The target is ribosome-binding factor A, a bacterial protein.

Target sequence: MALHSRILRINEELRIALAEIIMTEVKDPRVTERMVTVNRVAVSKDLHHARVFVSVLGTDEECAAAVAGLNHSRGFIKHLLGQRVVLKYLPDLRFEFDPSVRESAHILELLRRIEKNREISSTQ

Starting binder, the first parent: QNEDFTVETALEYVEFAALRIQSAREFRLFRKKFSKLFARSGNDAARREFDDAAREALELLERQ

Co-folded model of the target and the binder:
């Protein structure tokens, strides 16, 4: 239980830090011009490798380009990560596309409002 | 050519973010970044729609 709980905490700590770094520090236009979210992180048991699952808003080509830009920047991102988290080992990063979404009653309510606004615009 | 910054894409950006962003802090970073991008586009209607929709989404997220 202790090791499993520690890995879950590391995954979440890395997810938060990576989301902020990608949003605020990465300069590659393939990334900065896109909406990119970090959905989850899976760190290996030896803590040397991390798979980072991201979603990107765009065409298939734009999504592939954004993921390529993130992987191209992974050394820079790892460096910044070392400034934000305290870990014995900073893992090597691999960015992978993740098509998944989350649901909640609050988000369904927002989507209903967005759909209503689109209908109003189209009737004029 | 600022076809990427329209009222429709403003709502798409907020919808995408609302379905995926897990925390209010992260959503505030998203809002700050894209409000600035919409402002630079010169499309005031799109900027206002983005800001309004993003504010509503953030309020819902903060109630959690």
């Amino acid at each position: 239980m202790a090791l499993h709980s520690r890995i879950l905490r590391i995954n979440e700590e890395l997810r938060i830090a990576l989301a902020e770094i990608i949003m605020t520090e990465v300069k590659d236009p393939r990334v900065t011009e896109r909406m990119v979210t970090v959905n989850r992180v899976a760190v290996s048991k030896d803590l040397h490798h991390a798979r980072v699952f991201v979603s990107v808003l765009g065409t298939d080509e734009e999504c592939a380009a954004a993921v390529a830009g993130l992987n191209h920047s992974r050394g820079f991102i790892k460096h910044l990560l070392g400034q934000r988290v305290v870990l014995k080992y900073l893992p090597d990063l691999r960015f992978e596309f993740d098509p998944s979404v989350r649901e909640s009653a609050h988000i369904l309510e927002l989507l209903r409002r967005i759909e209503k606004n689109r209908e109003i615009s189209s009737t004029q | 050519q600022n076809e990427d910054f329209t009222v429709e894409t403003a709502l798409e950006y907020v919808e995408f973010a609302a379905l995926r962003i897990q925390s209010a802090r992260e959503f505030r970073l998203f809002r700050k970044k894209f409000s600035k991008l919409f402002a630079r586009s010169g499309n005031d209607a799109a900027r206002r729609e983005f800001d309004d929709a993003a504010r509503e989404a953030l309020e819902l997220l903060e109630r959690q």

Every structure and every verdict on binding here is computed from predicted models; nothing has been measured at the bench.

## Trial 1: positions 1, 13 and 37

What happens if the binder takes three swaps at once: Q to P at position 1, Y to G at position 13, and L to R at position 37? In the parent, Y13 on helix 1 lies against the target's L57, while Q1 and L37 have no steady contact with the target.

Prediction: the variant is a better predicted binder, and it becomes the new parent. G13 keeps only a light touch on M35 and L57, while R37 gains a hydrogen bond to the backbone of the target's T32. That polar contact probably helps, but the three swaps came together and none can be credited alone.

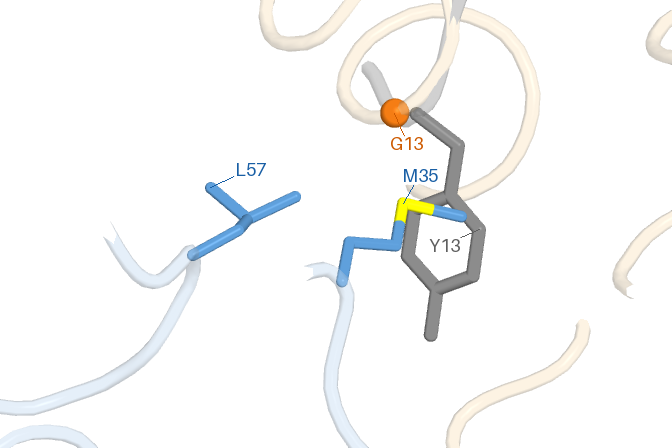
Y to G at position 13, with the old side chain in gray, the new residue in orange and the target's M35 and L57 in blue. Here and below, any dashes link polar atoms that lie close in one sampled model; some don't hold up in repeat predictions, and the text doesn't count them.

## Trial 2: positions 2, 33, 50 and 56

Can the new parent absorb N to Q at position 2, K to E at position 33, F to Y at position 50, and E to W at position 56? N2 touches nothing steadily. K33 rests on the target's M23, F50 grazes M35, and E56 on helix 3 forms a salt bridge with R113.

Prediction: affinity falls by a large margin, and the parent stays. E33 still reaches M23 and adds T24, and Y50 grazes M35 as before. W56 covers L110 and R113 but cannot pair with R113's charge. Losing that attraction is a likely cost, though the other swaps may share the blame.

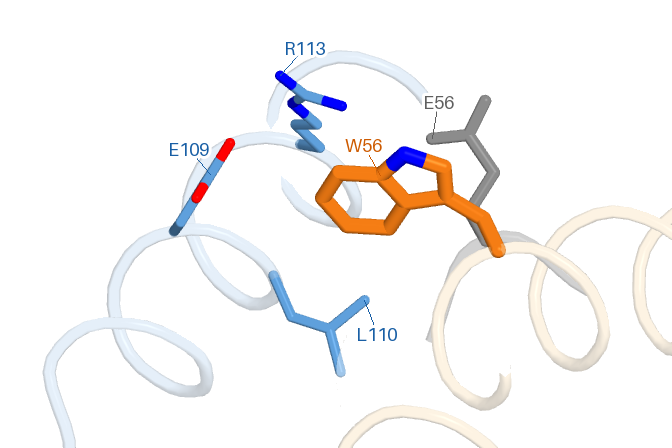
E to W at position 56, near the target's E109, L110 and R113.

## Trial 3: positions 14, 16 and 61

What does helix 1 need at its center? This trial makes V to F at position 14, F to K at position 16, and L to F at position 61. F16 sits among the target's M35, T37, S55, V56 and L57. V14 only brushes I114, and L61 has no steady contact.

Prediction: the variant is expected to be a much weaker binder, so the parent is kept. The model no longer places the binder reliably on the target, leaving no new contacts to read. A charged lysine is probably a poor match for the hydrophobic residues around F16, although three swaps changed together.

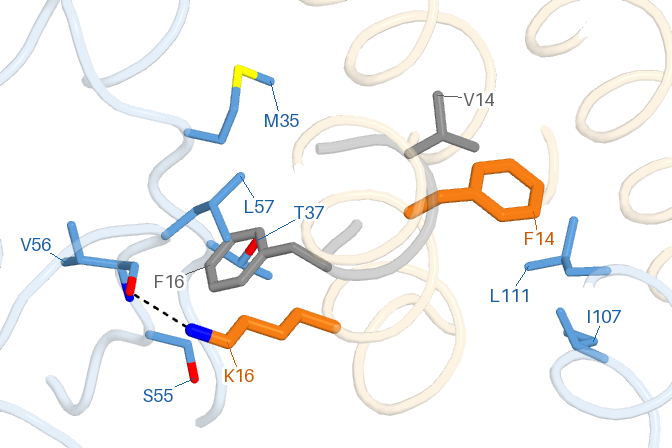
F to K at position 16 and V to F at position 14, with the target's M35, T37, S55, V56, L57, I107 and L111.

## Trial 4: positions 2 and 57

How about two modest swaps, N to P at position 2 and A to V at position 57? N2 has no steady contact, and A57 on helix 3 sits against the target's L110.

Prediction: this design scores above the parent and replaces it. V57 still meets L110, now with a somewhat larger hydrophobic side chain, which may fill the space better. P2 lightly meets the target's E33. Nearby, L19 gains L111 but gives up I107, and L60 gains H106. The trial does not separate the two swaps.

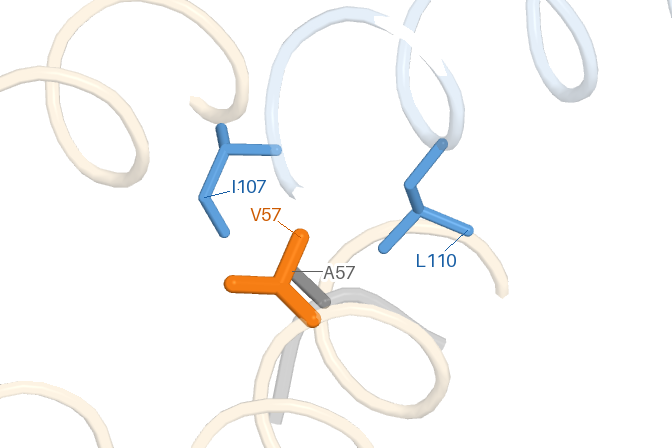
A to V at position 57, beside the target's I107 and L110.

## Trial 5: positions 19, 29 and 61

Does position 19 need a hydrophobic side chain? Here come L to Q at position 19, L to F at position 29, and L to V at position 61. L19 lies against the target's V101 and L111, and its backbone bonds with that of R102. L29 covers E20, and L61 grazes R102.

Prediction: the variant binds far worse, and the parent holds its place. Q19 keeps all of L19's listed contacts, and F29 even adds M23 and T24, while V61 loses its light touch. The contact list therefore does not explain the drop; a polar glutamine against V101 and L111 is one plausible cause.

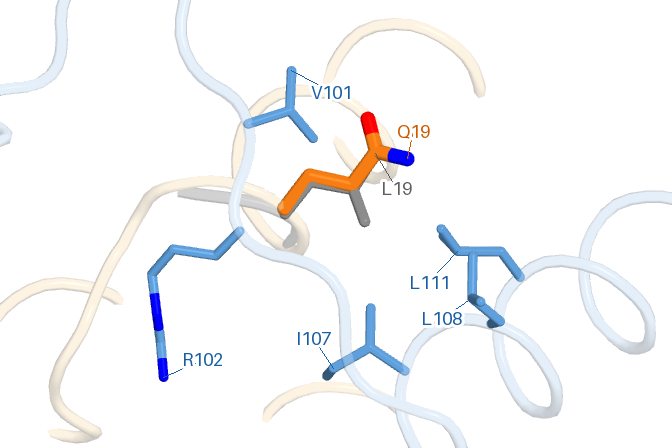
L to Q at position 19, with the target's V101, R102, I107, L108 and L111.

## Trial 6: positions 13, 19 and 57

Would another polar residue do better at position 19? The swaps are G to N at position 13, L to H at position 19, and V to F at position 57. G13 lightly meets the target's M35 and L57, L19 has the contacts just described, and V57 sits on L110.

Prediction: the new design scores far below the parent, which remains in place. H19 keeps the old contacts and adds I107 and a hydrogen bond to R102's backbone, while F57 reaches I107 as well as L110. Extra contacts do not rescue it. Histidine's polarity may again suit this hydrophobic spot poorly, but the larger F57 could also be at fault.

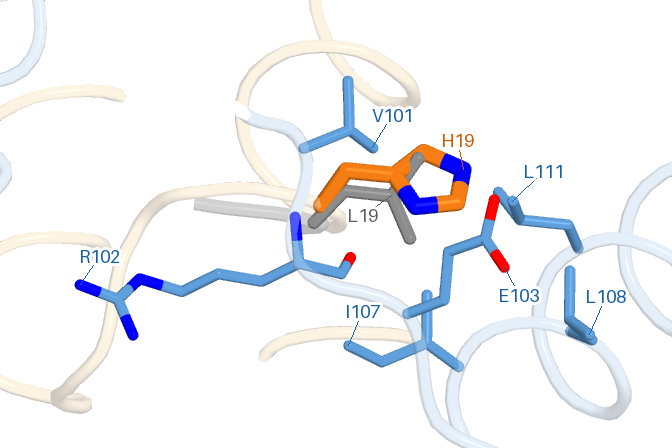
L to H at position 19, with the target's V101, R102, E103, I107, L108 and L111.

## Trial 7: positions 21 and 51

How much can hang on the shape of a side chain? I to L at position 21 and D to E at position 51 both preserve chemical character. I21 rests on the target's T37, and its backbone bonds to R102. D51 has no steady contact.

Prediction: predicted affinity drops sharply, and the parent is unchanged. L21 repeats the contacts of I21, and E51 still touches nothing steadily. The contacts do not account for so large a fall.

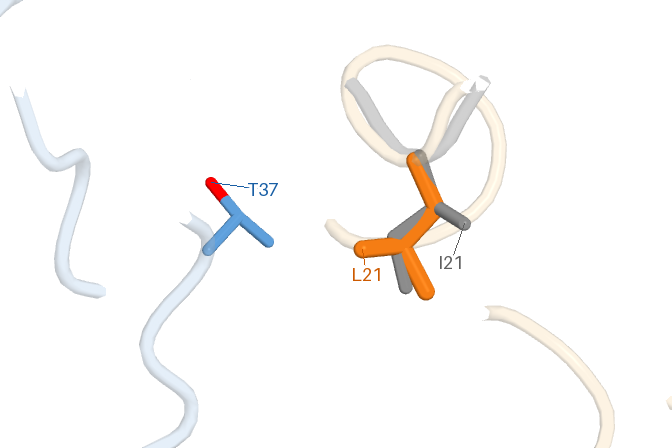
I to L at position 21, beside the target's T37.

## Trial 8: positions 30 and 50

Can aliphatic residues stand in for aromatic ones? The swaps are F to L at position 30 and F to I at position 50. F30 on helix 2 covers the target's M23 and M35, and F50 grazes M35.

Prediction: the variant is a far poorer predicted binder, and the parent carries on. L30 still meets both methionines, but I50 loses its light touch. Leucine is smaller than phenylalanine and lacks its ring, so it probably fills this site less well, with I50 as a possible contributor.

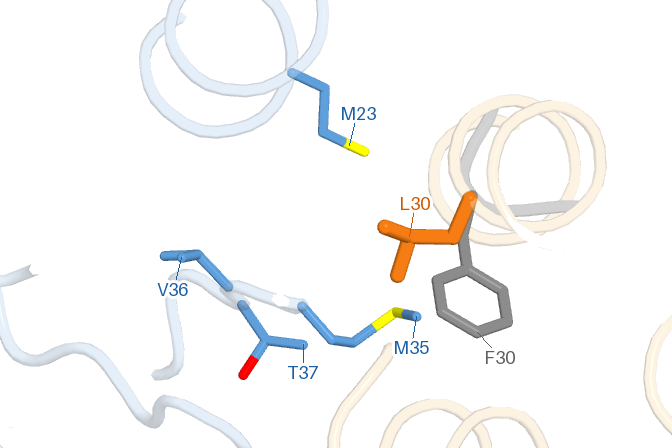
F to L at position 30, with the target's M23, M35, V36 and T37.

## Trial 9: positions 3, 11, 16 and 30

What if several side chains shrink together? This trial combines E to Y at position 3, L to A at position 11, F to V at position 16, and F to V at position 30. E3 grazes the target's R34, L11 leans on R118, F16 fills the M35, T37, S55, V56 and L57 site, and F30 covers M23 and M35.

Prediction: binding is expected to be much weaker, so the parent stays. The model finds no dependable placement for the binder. Three of the four swaps remove hydrophobic bulk, a likely reason, but the trial cannot say which matters most.

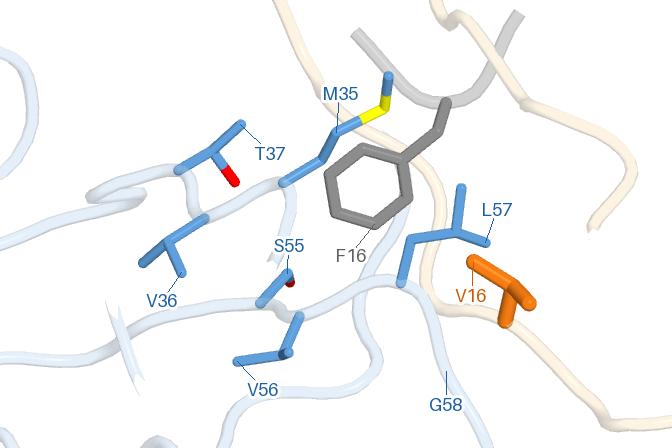
F to V at position 16, laid onto the earlier design's pose, with the target's M35, V36, T37, S55, V56, L57 and G58.

## Trial 10: positions 11, 26, 34 and 56

What follows from reversing a charge at the interface? E to R at position 26 comes with L to M at position 11, F to W at position 34, and E to N at position 56. E26 forms a salt bridge with the target's R15 and also covers A19. L11 leans on R118, F34 on R34 and M35, and E56 on L110 and I114.

Prediction: the variant is predicted to bind worse, and the parent is retained. R26 now sits close to R15 with the same positive charge, and that repulsion is a likely cost. M11 gains I114, W34 keeps both its partners, and N56 loses I114.

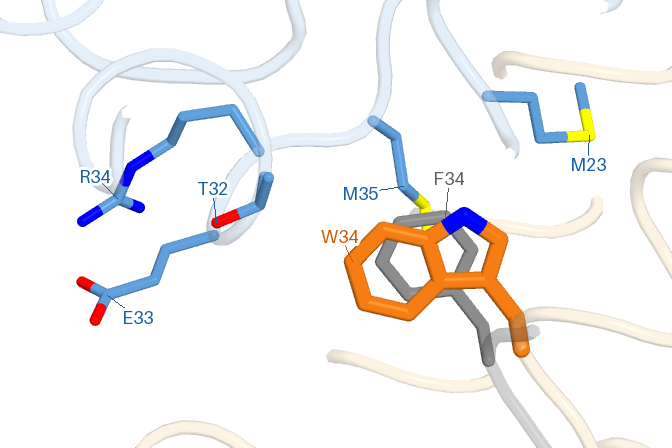
F to W at position 34, with the target's M23, T32, E33, R34 and M35.

## Trial 11: positions 37, 38 and 60

Is the arginine at position 37 worth keeping? The swaps are R to Q at position 37, F to Q at position 38, and L to F at position 60. R37 bonds to the backbone of the target's T32 and lies against E33. F38 grazes M35, and L60 covers H106, I107 and L110.

Prediction: the design falls far below the parent, which is kept. Q37 only brushes T32, Q38 touches nothing steadily, and F60 loses L110. Glutamine is shorter than arginine and uncharged, which probably explains the weaker hold on T32 and E33, though the other losses may matter too.

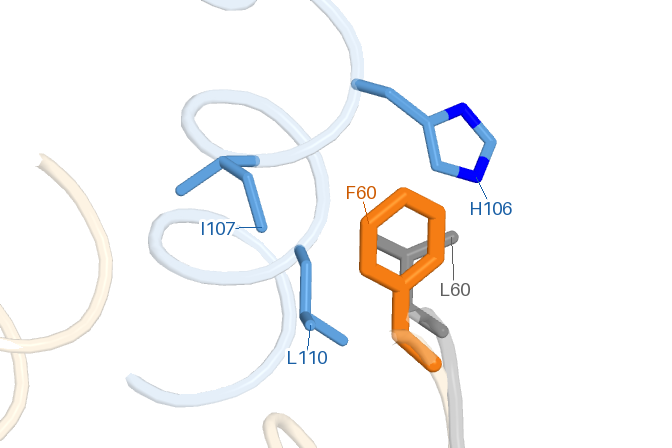
L to F at position 60, with the target's H106, I107 and L110.

## Trial 12: positions 7 and 15

Does a larger side chain reach further? V to W at position 7 joins E to M at position 15. V7 sits against the target's R118, and E15 against L111.

Prediction: affinity is predicted to fall steeply, leaving the parent in place. W7 has no steady contact despite its size, and M15 still meets L111. L11 also shifts from R118 to E115. The bulky tryptophan probably fits poorly here, but M15 also removes a negative charge.

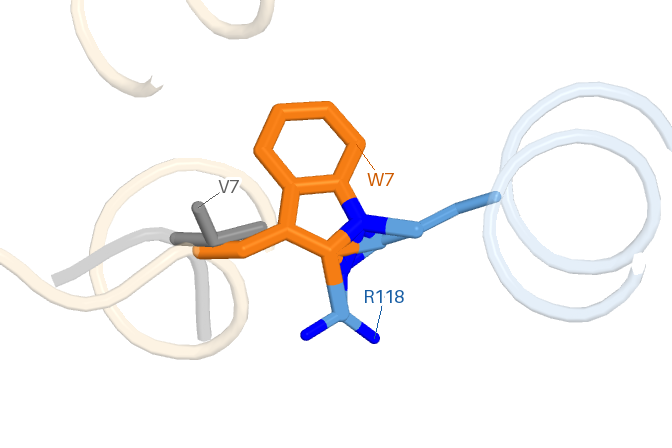
V to W at position 7, near the target's R118.

## Trial 13: positions 12, 20 and 50

Do more contacts mean better binding? The swaps are E to H at position 12, R to W at position 20, and F to W at position 50. E12 lies on the target's L57, R20 on T37, and F50 grazes M35.

Prediction: the variant is a much weaker predicted binder, and the parent survives. Yet W20 now spreads over T37, N39, S55, S100, V101 and R102, and W50 settles more firmly on M35. H12 keeps only a light touch on L57. The added contacts do not explain the loss.

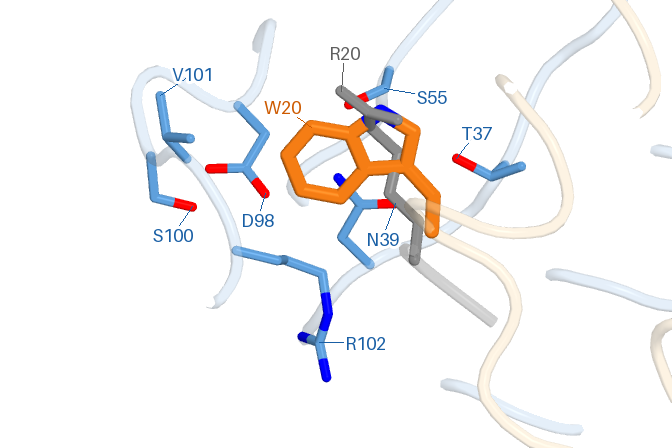
R to W at position 20, with the target's T37, N39, S55, D98, S100, V101 and R102.

## Trial 14: positions 20 and 63

Would a smaller ring suit position 20? This trial makes R to H at position 20 and R to A at position 63. R20 rests on the target's T37, and R63 has no steady contact.

Prediction: it scores below the parent, which stays. H20 keeps T37 and adds S55 and V101, while A63 touches nothing steadily. Again the contact list gives no clear reason for the decline.

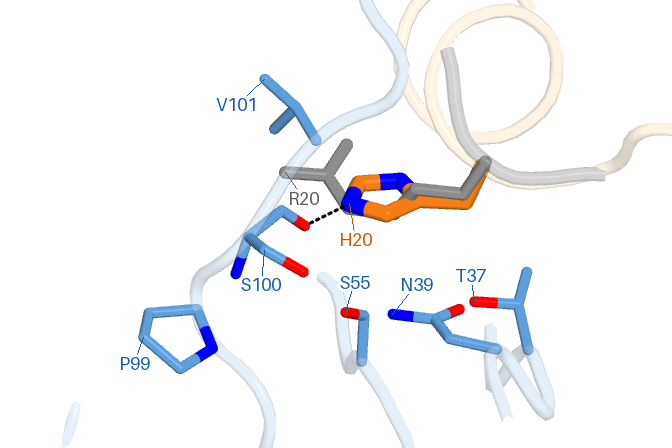
R to H at position 20, with the target's T37, N39, S55, P99, S100 and V101.

## Trial 15: positions 16 and 21

Could a different charged residue work at position 16? F to R there is paired with I to Y at position 21. F16 has its familiar partners, M35, T37, S55, V56 and L57, and I21 rests on T37 with its backbone bonded to R102.

Prediction: the variant is expected to bind far worse, and the parent remains. The binder's placement is again uncertain, so no new contacts can be read. Arginine's charge is probably unwelcome among these hydrophobic residues, though Y21 may contribute.

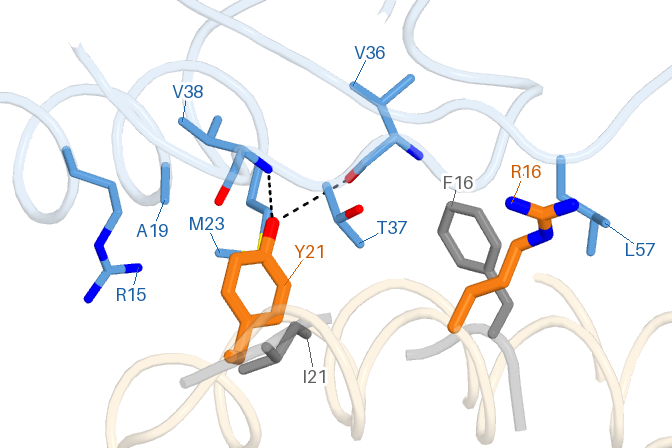
F to R at position 16 and I to Y at position 21, with the target's R15, A19, M23, V36, T37, V38 and L57.

## Trial 16: positions 3, 24, 47 and 56

What if position 56 becomes hydrophobic? E to I there joins E to P at position 3, A to P at position 24, and R to T at position 47. E56 lies against the target's L110 and I114, and E3 grazes R34. A24 and R47 have no steady contact.

Prediction: the design is a better predicted binder and becomes the parent. I56 keeps I114 but leaves L110, P3 grazes E33, and P24 and T47 touch nothing steadily. L19 loses its contact with L111 and its backbone bond with R102, yet the result still improves. An uncharged, hydrophobic isoleucine probably suits I114 better than glutamate, but the four swaps are not separated.

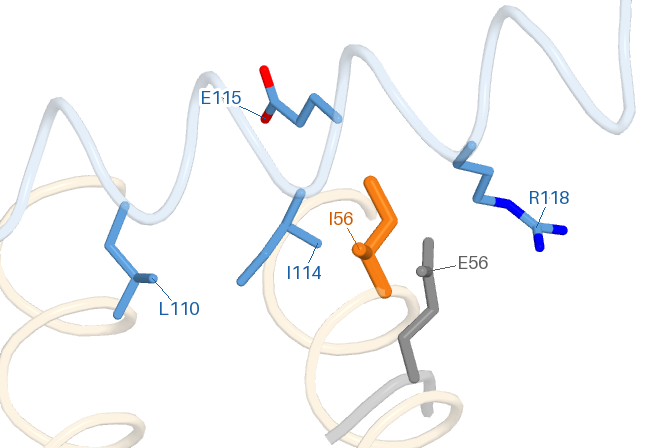
E to I at position 56, with the target's L110, I114, E115 and R118.

## What this target wants from a binder

The last parent is the overall best, and its predicted binding is far better than the starting design's.

Final design: PPPDFTVETALEGVEFAALRIQSPREFRLFRKKFSKRFARSGNDAATREFDDAARIVLELLERQ

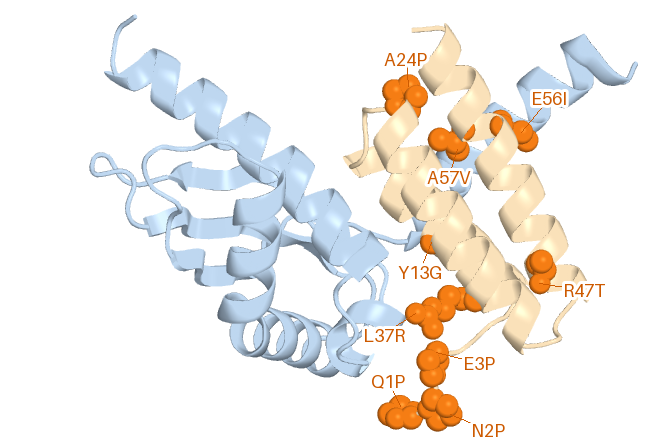
The whole final complex, with the target in pale blue, the binder in pale orange and the side chains that differ from the start as orange spheres.

The predictions favor a large aromatic residue at position 16, facing the target's M35, T37, S55, V56 and L57: lysine, valine and arginine all did badly there, always alongside other swaps. Phenylalanine at position 30, over M23 and M35, also looks worth keeping, since leucine and valine both appeared in much weaker designs.

Around this core, charge and polarity should match. R25 pairs with the target's E20 and E26 with R15, while K33 and R37 bond to T32. Reversing the charge at 26 or 33, or swapping R37 for glutamine, came with losses. Position 20 favors arginine over tryptophan or histidine, even though both gained contacts.

On helix 3, valine at 57 and isoleucine at 56 appear in improved designs, whereas phenylalanine at 57 and tryptophan or asparagine at 56 appear in weaker ones. Modest hydrophobic residues therefore seem the safer choice. At position 19, leucine is favored over glutamine or histidine.

What to avoid, then, is charge in the F16 site, like charges face to face, and bulk added merely to collect contacts. Most swaps were tried in company, so these remain leanings of the predictions, not proven rules.